# Redesigning a minibinder for a PadR regulator

The target is the transcription regulator PadR N-terminal domain-containing protein from Lactobacillales.

Target sequence: MKETQMLKGLLEGCVLALIQQGAGEIYGYELVQRLKASGFTTIVGGTIYPLLQKLEKNQLIKGEMRKSPEGPDRKYFTLTTLGEQSLADFQRQWREMEGKVNRLLGGNEA

Starting binder: SPPSSKEEELAILELLLRRAKLLAGESPEARRFYERMQRAFERIRRAGAEGASEEDFFEALDAFYDLVEAAQREAARRRRQ

This is the structural model for those sequences.
């Protein structure tokens, strides 16, 4: 199984977490770079930008175009109230899933 | 051997640009978006060939995807009319 197939169900939660951590100062290029820095080195913009469009369409994030003094205008992202709730649900579900999987794989971390 | 991250990005942009070209005849707006995307793509390809920094390459990539989103919004607006 390829990493990207395993990641498919988790990537939405990871992106929401990065947008929350960005506190209104994060845009698509930085998301890609932060995912790579976290070890997802095969992530490309072709995966992330459509995901951002989906999250915005589903009202989990809000994008705002801002002028940049050093380059092109950029779309910056923040979580909506629904996005914050979705992230909290994901974090809880992940902790539960991690515990179950670790138990079966012989790990003892919850 | 698998393509580099930049090669994968460029391949995706080429597919998007070909689709935009096919749609360019549908309206003056679609043609204008295609022309802007064509110029943005050429900047990205040239930057990659000239060894631009990863930051410069991905900044240009970010701008390209903003054009794609704008084009998609305009197309959706036209379909609702």
């Amino acid at each position: 199984m390829k990493e990207t197939q395993m990641l498919k169900g988790l990537l939405e939660g990871c992106v929401l977490a990065l947008i929350q951590q960005g506190a209104g100062e994060i845009y698509g290029y930085e998301l890609v770079q932060r995912l790579k820095a976290s070890g997802f080195t095969t992530i490309v913009g072709g995966t992330i930008y459509p995901l951002l469009q989906k999250l915005e369409k589903n009202q989990l994030i809000k994008g705002e175009m801002r002028k940049s003094p050093e380059g092109p205008d950029r779309k910056y992202f923040t979580l909506t109230t629904l996005g914050e709730q979705s992230l909290a649900d994901f974090q809880r579900q992940w902790r539960e899933m991690e515990g179950k999987v670790n138990r079966l794989l012989g790990g003892n971390e919850a | 051997s698998p393509p580099s991250s930049k090669e994968e990005e460029l391949a995706i942009l080429e597919l998007l640009l070909r689709r935009a070209k096919l749609l360019a005849g549908e309206s003056p707006e679609a043609r204008r978006f295609y022309e802007r995307m064509q110029r943005a793509f050429e900047r990205i390809r040239r930057a990659g060939a000239e060894g631009a920094s990863e930051e410069d390459f991905f900044e240009a990539l970010d701008a390209f995807y903003d054009l794609v989103e704008a084009a998609q919004r305009e197309a959706a607006r036209r379909r609702r009319q």

All structures and outcomes here are computed predictions, not laboratory measurements.

1. What does Glu55Tyr + Phe58Leu do to the binder's third helix? The model cannot place the starting binder reliably, so neither old residue has known contacts. The variant ranks worse. Its position is uncertain too, leaving no structural explanation.

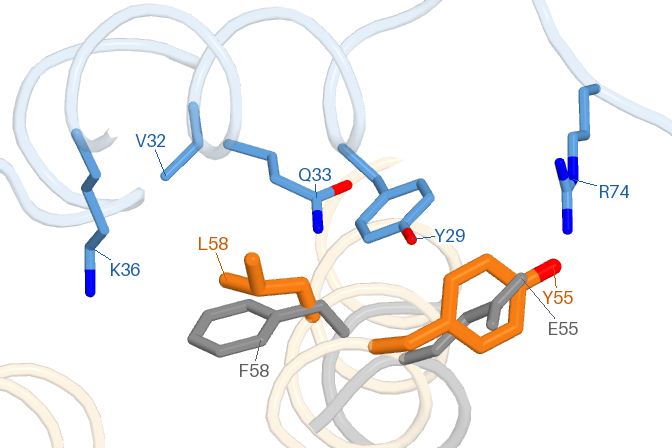
Glu55Tyr + Phe58Leu near target Tyr29, Val32 and Arg74, with old side chains gray, new ones orange and target residues blue. Here and below, any dashes link polar atoms that lie close in one sampled model; only those that persist from model to model count as bonds in the text.

2. What about Phe58Gln + Ala63Leu, again in the third helix, where the starting contacts are unknown? Predicted binding is reduced. Trading a ring for an amide and enlarging an alanine produces no dependable docking.

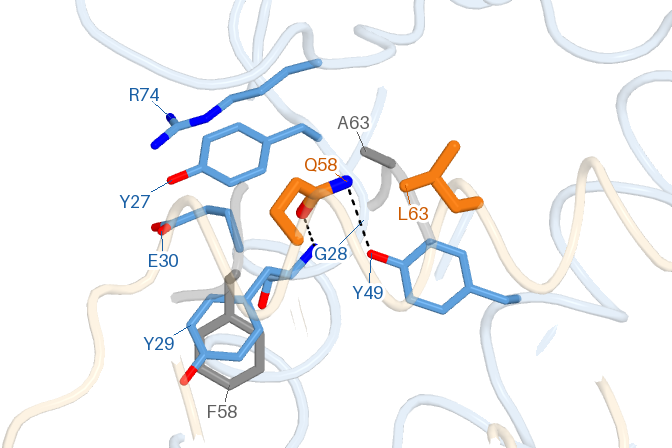
Phe58Gln + Ala63Leu near target Tyr27, Tyr29 and Tyr49, with the old binder overlaid on the new pose.

3. How does Ile12Tyr + Gln72Val fare? These positions, in the first and third helices, have no established partners. The pair underperforms in silico, and the model still cannot settle on a binding mode.

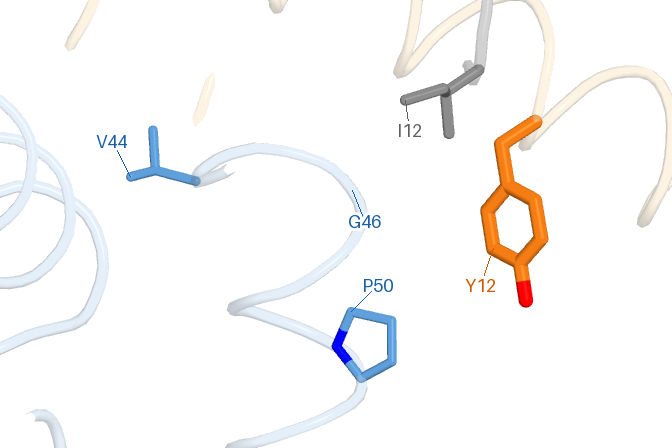
Ile12Tyr near target Val44, Gly46 and Pro50.

4. Does Tyr65Asn + Gln72His suit the third helix? What the old residues touch is unresolved. The modelled interaction gets weaker. Asparagine offers less surface than tyrosine, but without a trustworthy complex that explanation is a guess.

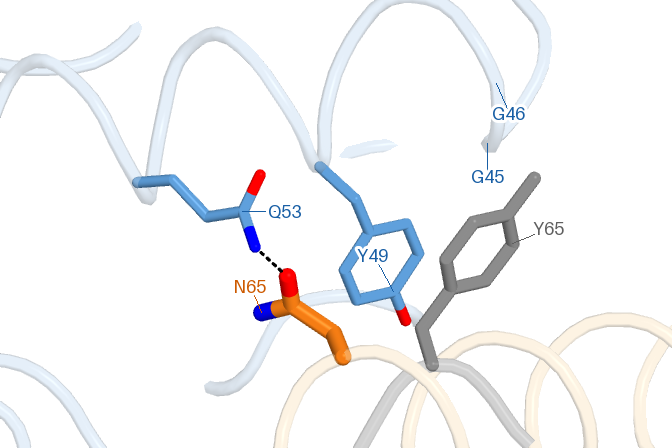
Tyr65Asn near target Gly46, Tyr49 and Gln53.

5. What happens with Phe58Leu + Glu69Tyr, which removes one ring from the third helix and adds another farther along? Neither old residue has a defined contact. This design ranks worse, and its placement remains doubtful.

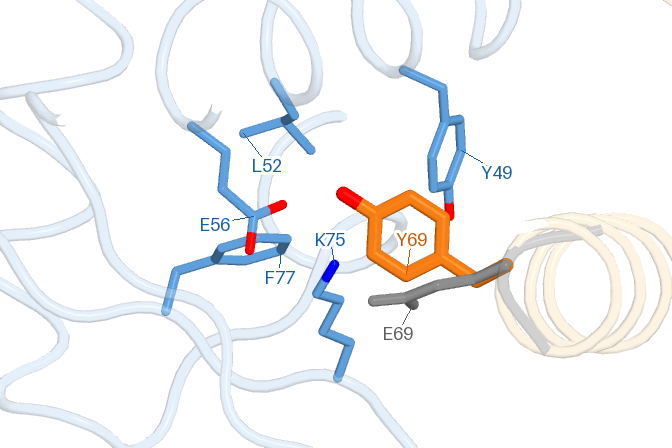
Glu69Tyr near target Tyr49, Leu52 and Phe77, with the old binder overlaid on the new pose.

6. How about Ile12Leu + Asp66Ala? It reshapes a first-helix side chain and removes a third-helix charge, both without known partners. Predicted binding is reduced, with no reliable structure to say why. The starting sequence remains the running best.

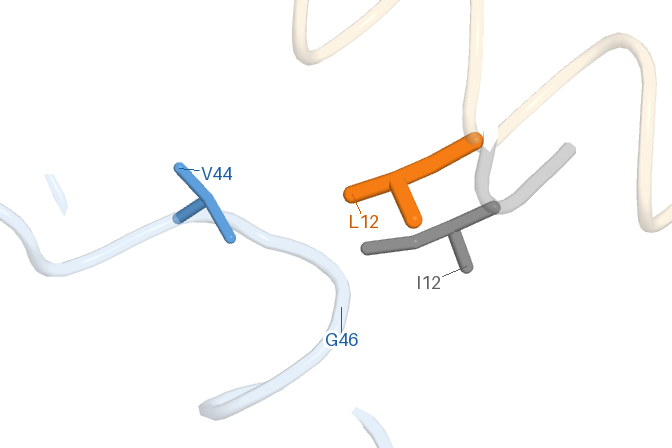
Ile12Leu near target Val44 and Gly46.

7. What comes of Glu9Asp + Phe58His, in the first and third helices? The old contacts are again unknown. The modelled interaction gets much stronger, and both changes enter the running best. The binder now docks convincingly. Its Asp9 rests against target Val44 and Gly45 and hydrogen-bonds to the backbone of Gly45 and Gly46. Its His58 nestles against target Tyr29, Val32 and Tyr49, hydrogen-bonding to Tyr49. A short carboxylate plausibly suits the exposed glycine backbone, while histidine combines a flat ring with polar atoms that phenylalanine lacks. Neither change can be credited alone.

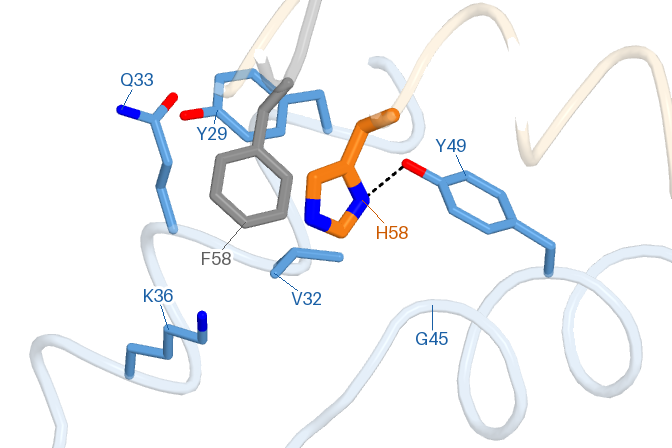
Phe58His near target Tyr29, Val32 and Tyr49.

8. Where does Glu59Tyr + Asp62Glu lead? In the binder's third helix, Glu59 only grazes target Tyr27, Pro72 and Arg74, while Asp62 leans on target Tyr49. Predicted binding is improved, and the pair is carried forward. Tyr59 lies against target Pro72 and hydrogen-bonds to the backbone of Asp73. Glu62 keeps the Tyr49 contact, and binder Glu55 now packs against target Arg74. Aromatic rings pair well with proline, so a firmer hold on that loop may explain the gain, though Glu62 could contribute.

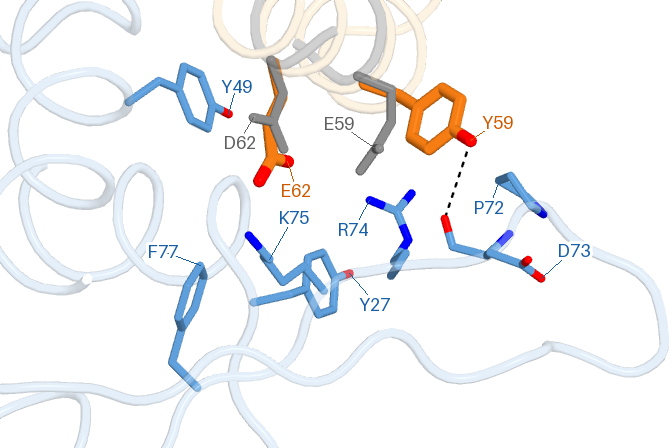
Glu59Tyr + Asp62Glu near target Tyr49, Pro72, Asp73 and Arg74.

9. What is the effect of Ser5Asp + Ala60Tyr? The binder's first-helix Ser5 hydrogen-bonds to target Lys36, while third-helix Ala60 has no lasting contact. Predicted binding is essentially unchanged, so neither change is kept. Asp5 forms a salt bridge with Lys36 and touches target Val44, while Tyr60 finds no partner. The salt bridge may merely replace one adequate polar interaction with another.

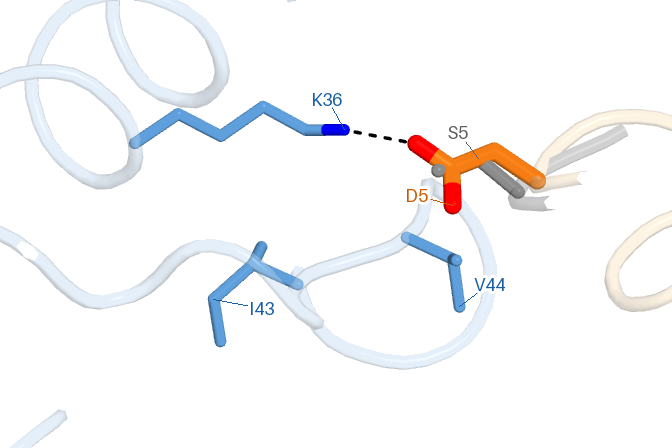
Ser5Asp near target Lys36, Ile43 and Val44.

10. Does Pro2Val + Leu16Arg matter? Neither binder residue, in the opening loop and first helix respectively, touches the target consistently. The variant underperforms the running best in silico. Val2 still has no partner, and Arg16 just brushes target Pro50. The contacts do not explain the loss, which might arise within the binder's own fold.

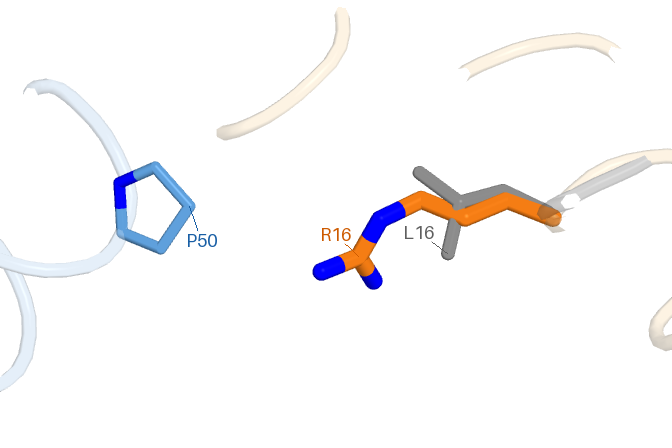
Leu16Arg near target Pro50.

11. How does the third helix take Glu54Leu + Tyr65Phe? Binder Glu54 rests on target Tyr29. Binder Tyr65 covers target Gly46, Tyr49 and Pro50, with a backbone hydrogen bond to Gln53. The design ranks worse. Both replacements preserve those contacts, and binder Ile12 gains packing against target Gly46. Lost polarity could be the cost, but the contacts reveal no cause.

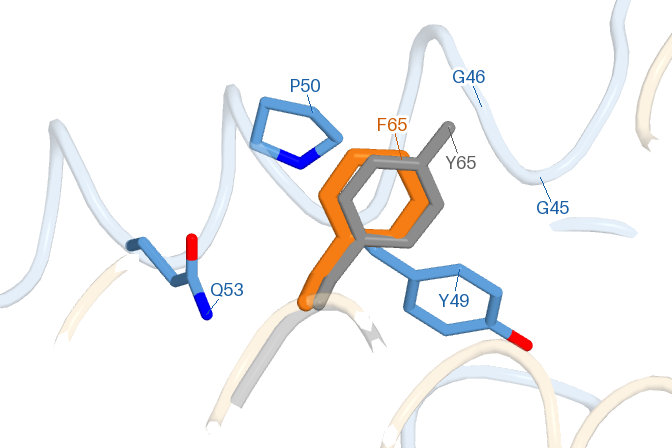
Tyr65Phe near target Gly46, Tyr49, Pro50 and Gln53.

12. What follows from His58Thr + Glu62Lys? Binder His58 sits against target Tyr29, Val32 and Tyr49, and Glu62 also touches Tyr49. Predicted binding is sharply reduced. The model can no longer place the binder with confidence. Threonine probably cannot fill the ring's space, and lysine reverses a charge near target Lys75. Either or both could be responsible.

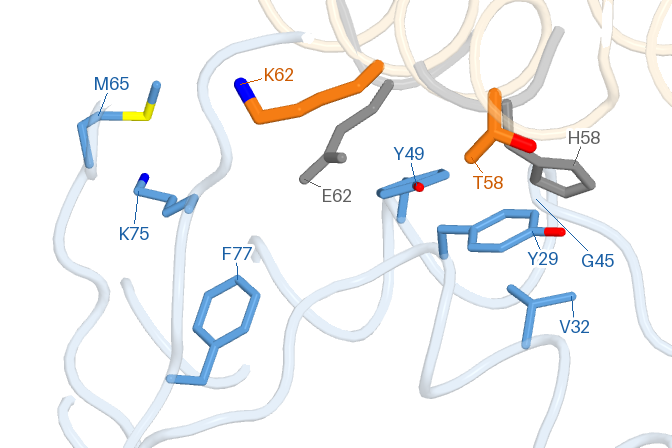
His58Thr + Glu62Lys near target Tyr29, Val32, Tyr49 and Lys75.

13. And Glu14Arg + Ala60Tyr? These binder positions, in the first and third helices, make no regular contact with the target. The design ranks about level with the running best and is set aside. Neither new side chain engages the target, which likely explains why a charge reversal and extra bulk matter so little.

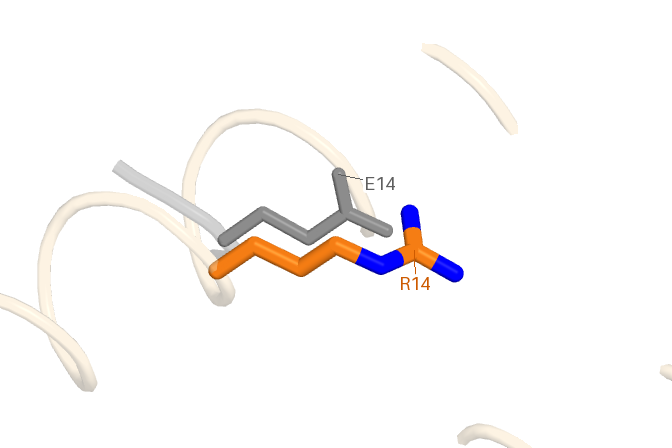
Glu14Arg, with no target residue close enough to draw.

14. What if two earlier changes meet as Ser5Asp + Tyr65Phe? Binder Ser5 bonds to target Lys36, and Tyr65 contacts target Gly46, Tyr49, Pro50 and Gln53. The modelled interaction stays about the same, and the running best stands. Asp5 again engages Lys36 and Val44, and Phe65 retains the tyrosine's contacts. Binder Ile12 gains packing on target Gly46, while Asp9 loses its hydrogen bond to target Gly45. The hydroxyl at 65 seems dispensable, which points tentatively to Glu54Leu as the liability in round 11.

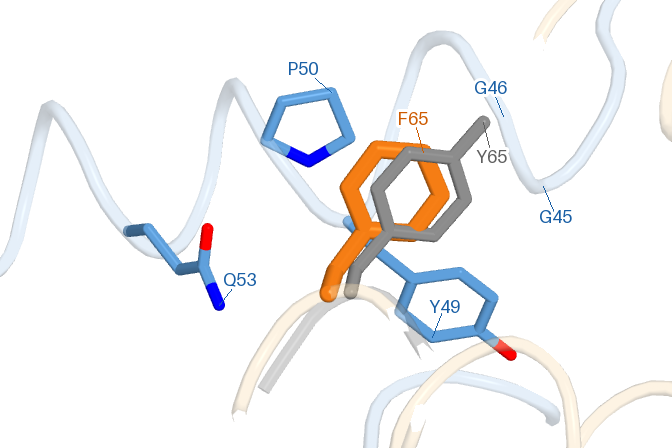
Tyr65Phe near target Gly45, Gly46, Tyr49 and Pro50.

15. How do the paired tyrosines of Glu62Tyr + Asp66Tyr fare in the third helix? Binder Glu62 lies on target Tyr49, while Asp66 only skims target Gln53. The variant ranks far worse. The tyrosines make much the same contacts, but binder His58 loses its packing against target Val32. Their bulk may shift the helix, or the missing negative charges may matter.

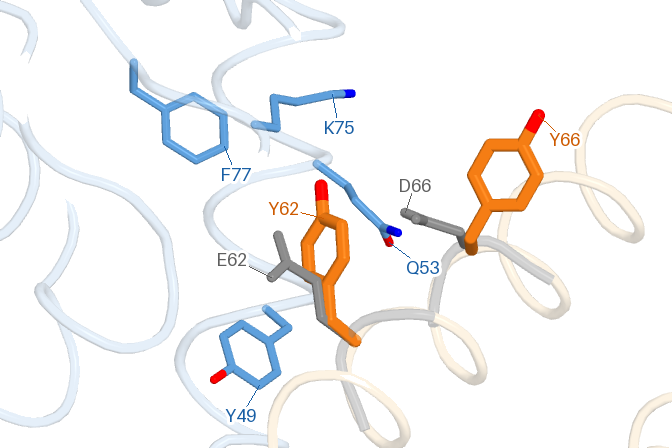
Glu62Tyr + Asp66Tyr near target Tyr49, Gln53, Lys75 and Phe77.

16. What does Asp9Glu + Glu62Leu bring? Binder Asp9 holds the target's Val44 to Gly46 stretch, and Glu62 touches target Tyr49. The modelled interaction gets weaker. The replacements keep these contacts, including the backbone hydrogen bonds, yet binder Glu55 loses packing on target Arg74, and His58 on target Val32. The longer side chain at 9 may nudge the binder out of place. Alternatively, position 62 may need an acid, since every pair removing it has done worse.

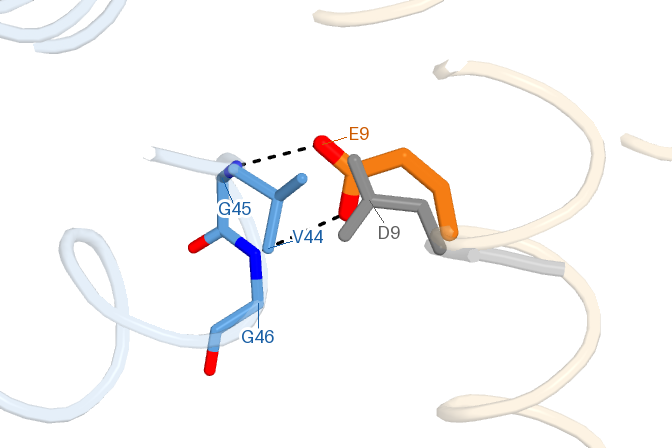
Asp9Glu near target Val44, Gly45 and Gly46.

17. What is the result of Ile12Met + Glu55Gln? Binder Ile12 lightly touches target Val44 and Gly46. Binder Glu55 packs against target Tyr29 and Arg74, hydrogen-bonds to Tyr27 and forms a salt bridge with Arg74. Predicted binding is reduced. Met12 has no persistent contact, and Gln55 keeps the packing but loses both polar interactions. The missing charge is a likely cause, although the methionine may share the blame.

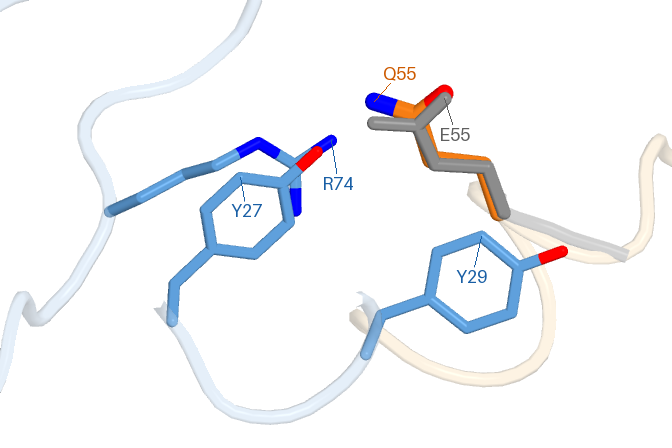
Glu55Gln near target Tyr27, Tyr29 and Arg74.

The best design overall comes from round 8. It carries Glu9Asp + Phe58His + Glu59Tyr + Asp62Glu, ranks far above the start and has a confidently predicted interface.

Final binder: SPPSSKEEDLAILELLLRRAKLLAGESPEARRFYERMQRAFERIRRAGAEGASEEDFHYALEAFYDLVEAAQREAARRRRQ

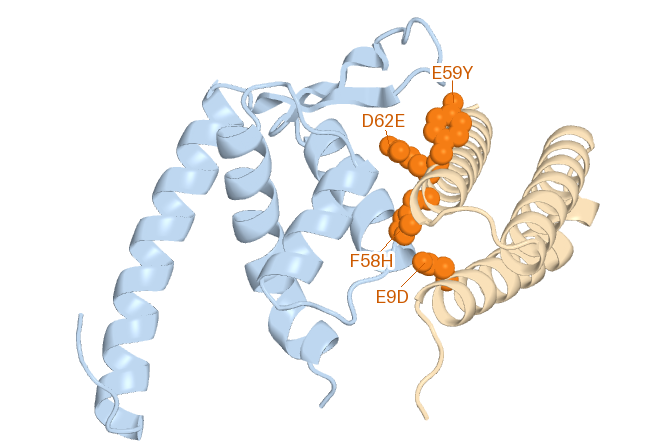
The final complex, with the target pale blue, the binder pale orange and side chains that differ from the start as orange spheres.

So what does this target want? The predictions favor a third helix that presents rings to its tyrosine-rich surface: histidine at binder position 58 against target Tyr29, Val32 and Tyr49, tyrosine at 59 against Pro72, and tyrosine or phenylalanine at 65 over Gly46, Tyr49 and Pro50. They also favor acids: aspartate at binder position 9 for the target's Gly45 and Gly46 backbone, and glutamates at 55 for Tyr27 and Arg74, at 54 beside Tyr29 and at 62 beside Tyr49. Serine or aspartate at 5 serves target Lys36. Binder Glu8, Leu61 and Glu69 add packing against target Val44, Tyr49 and Gln53, respectively.

Because every change came paired, these preferences are inferences. The predictions argue against losing the histidine at 58, neutralizing 54 or 55, lengthening 9, or putting a basic, aromatic or greasy side chain at 62. The changes tried at binder positions 14 and 60, away from the interface, bring no predicted benefit.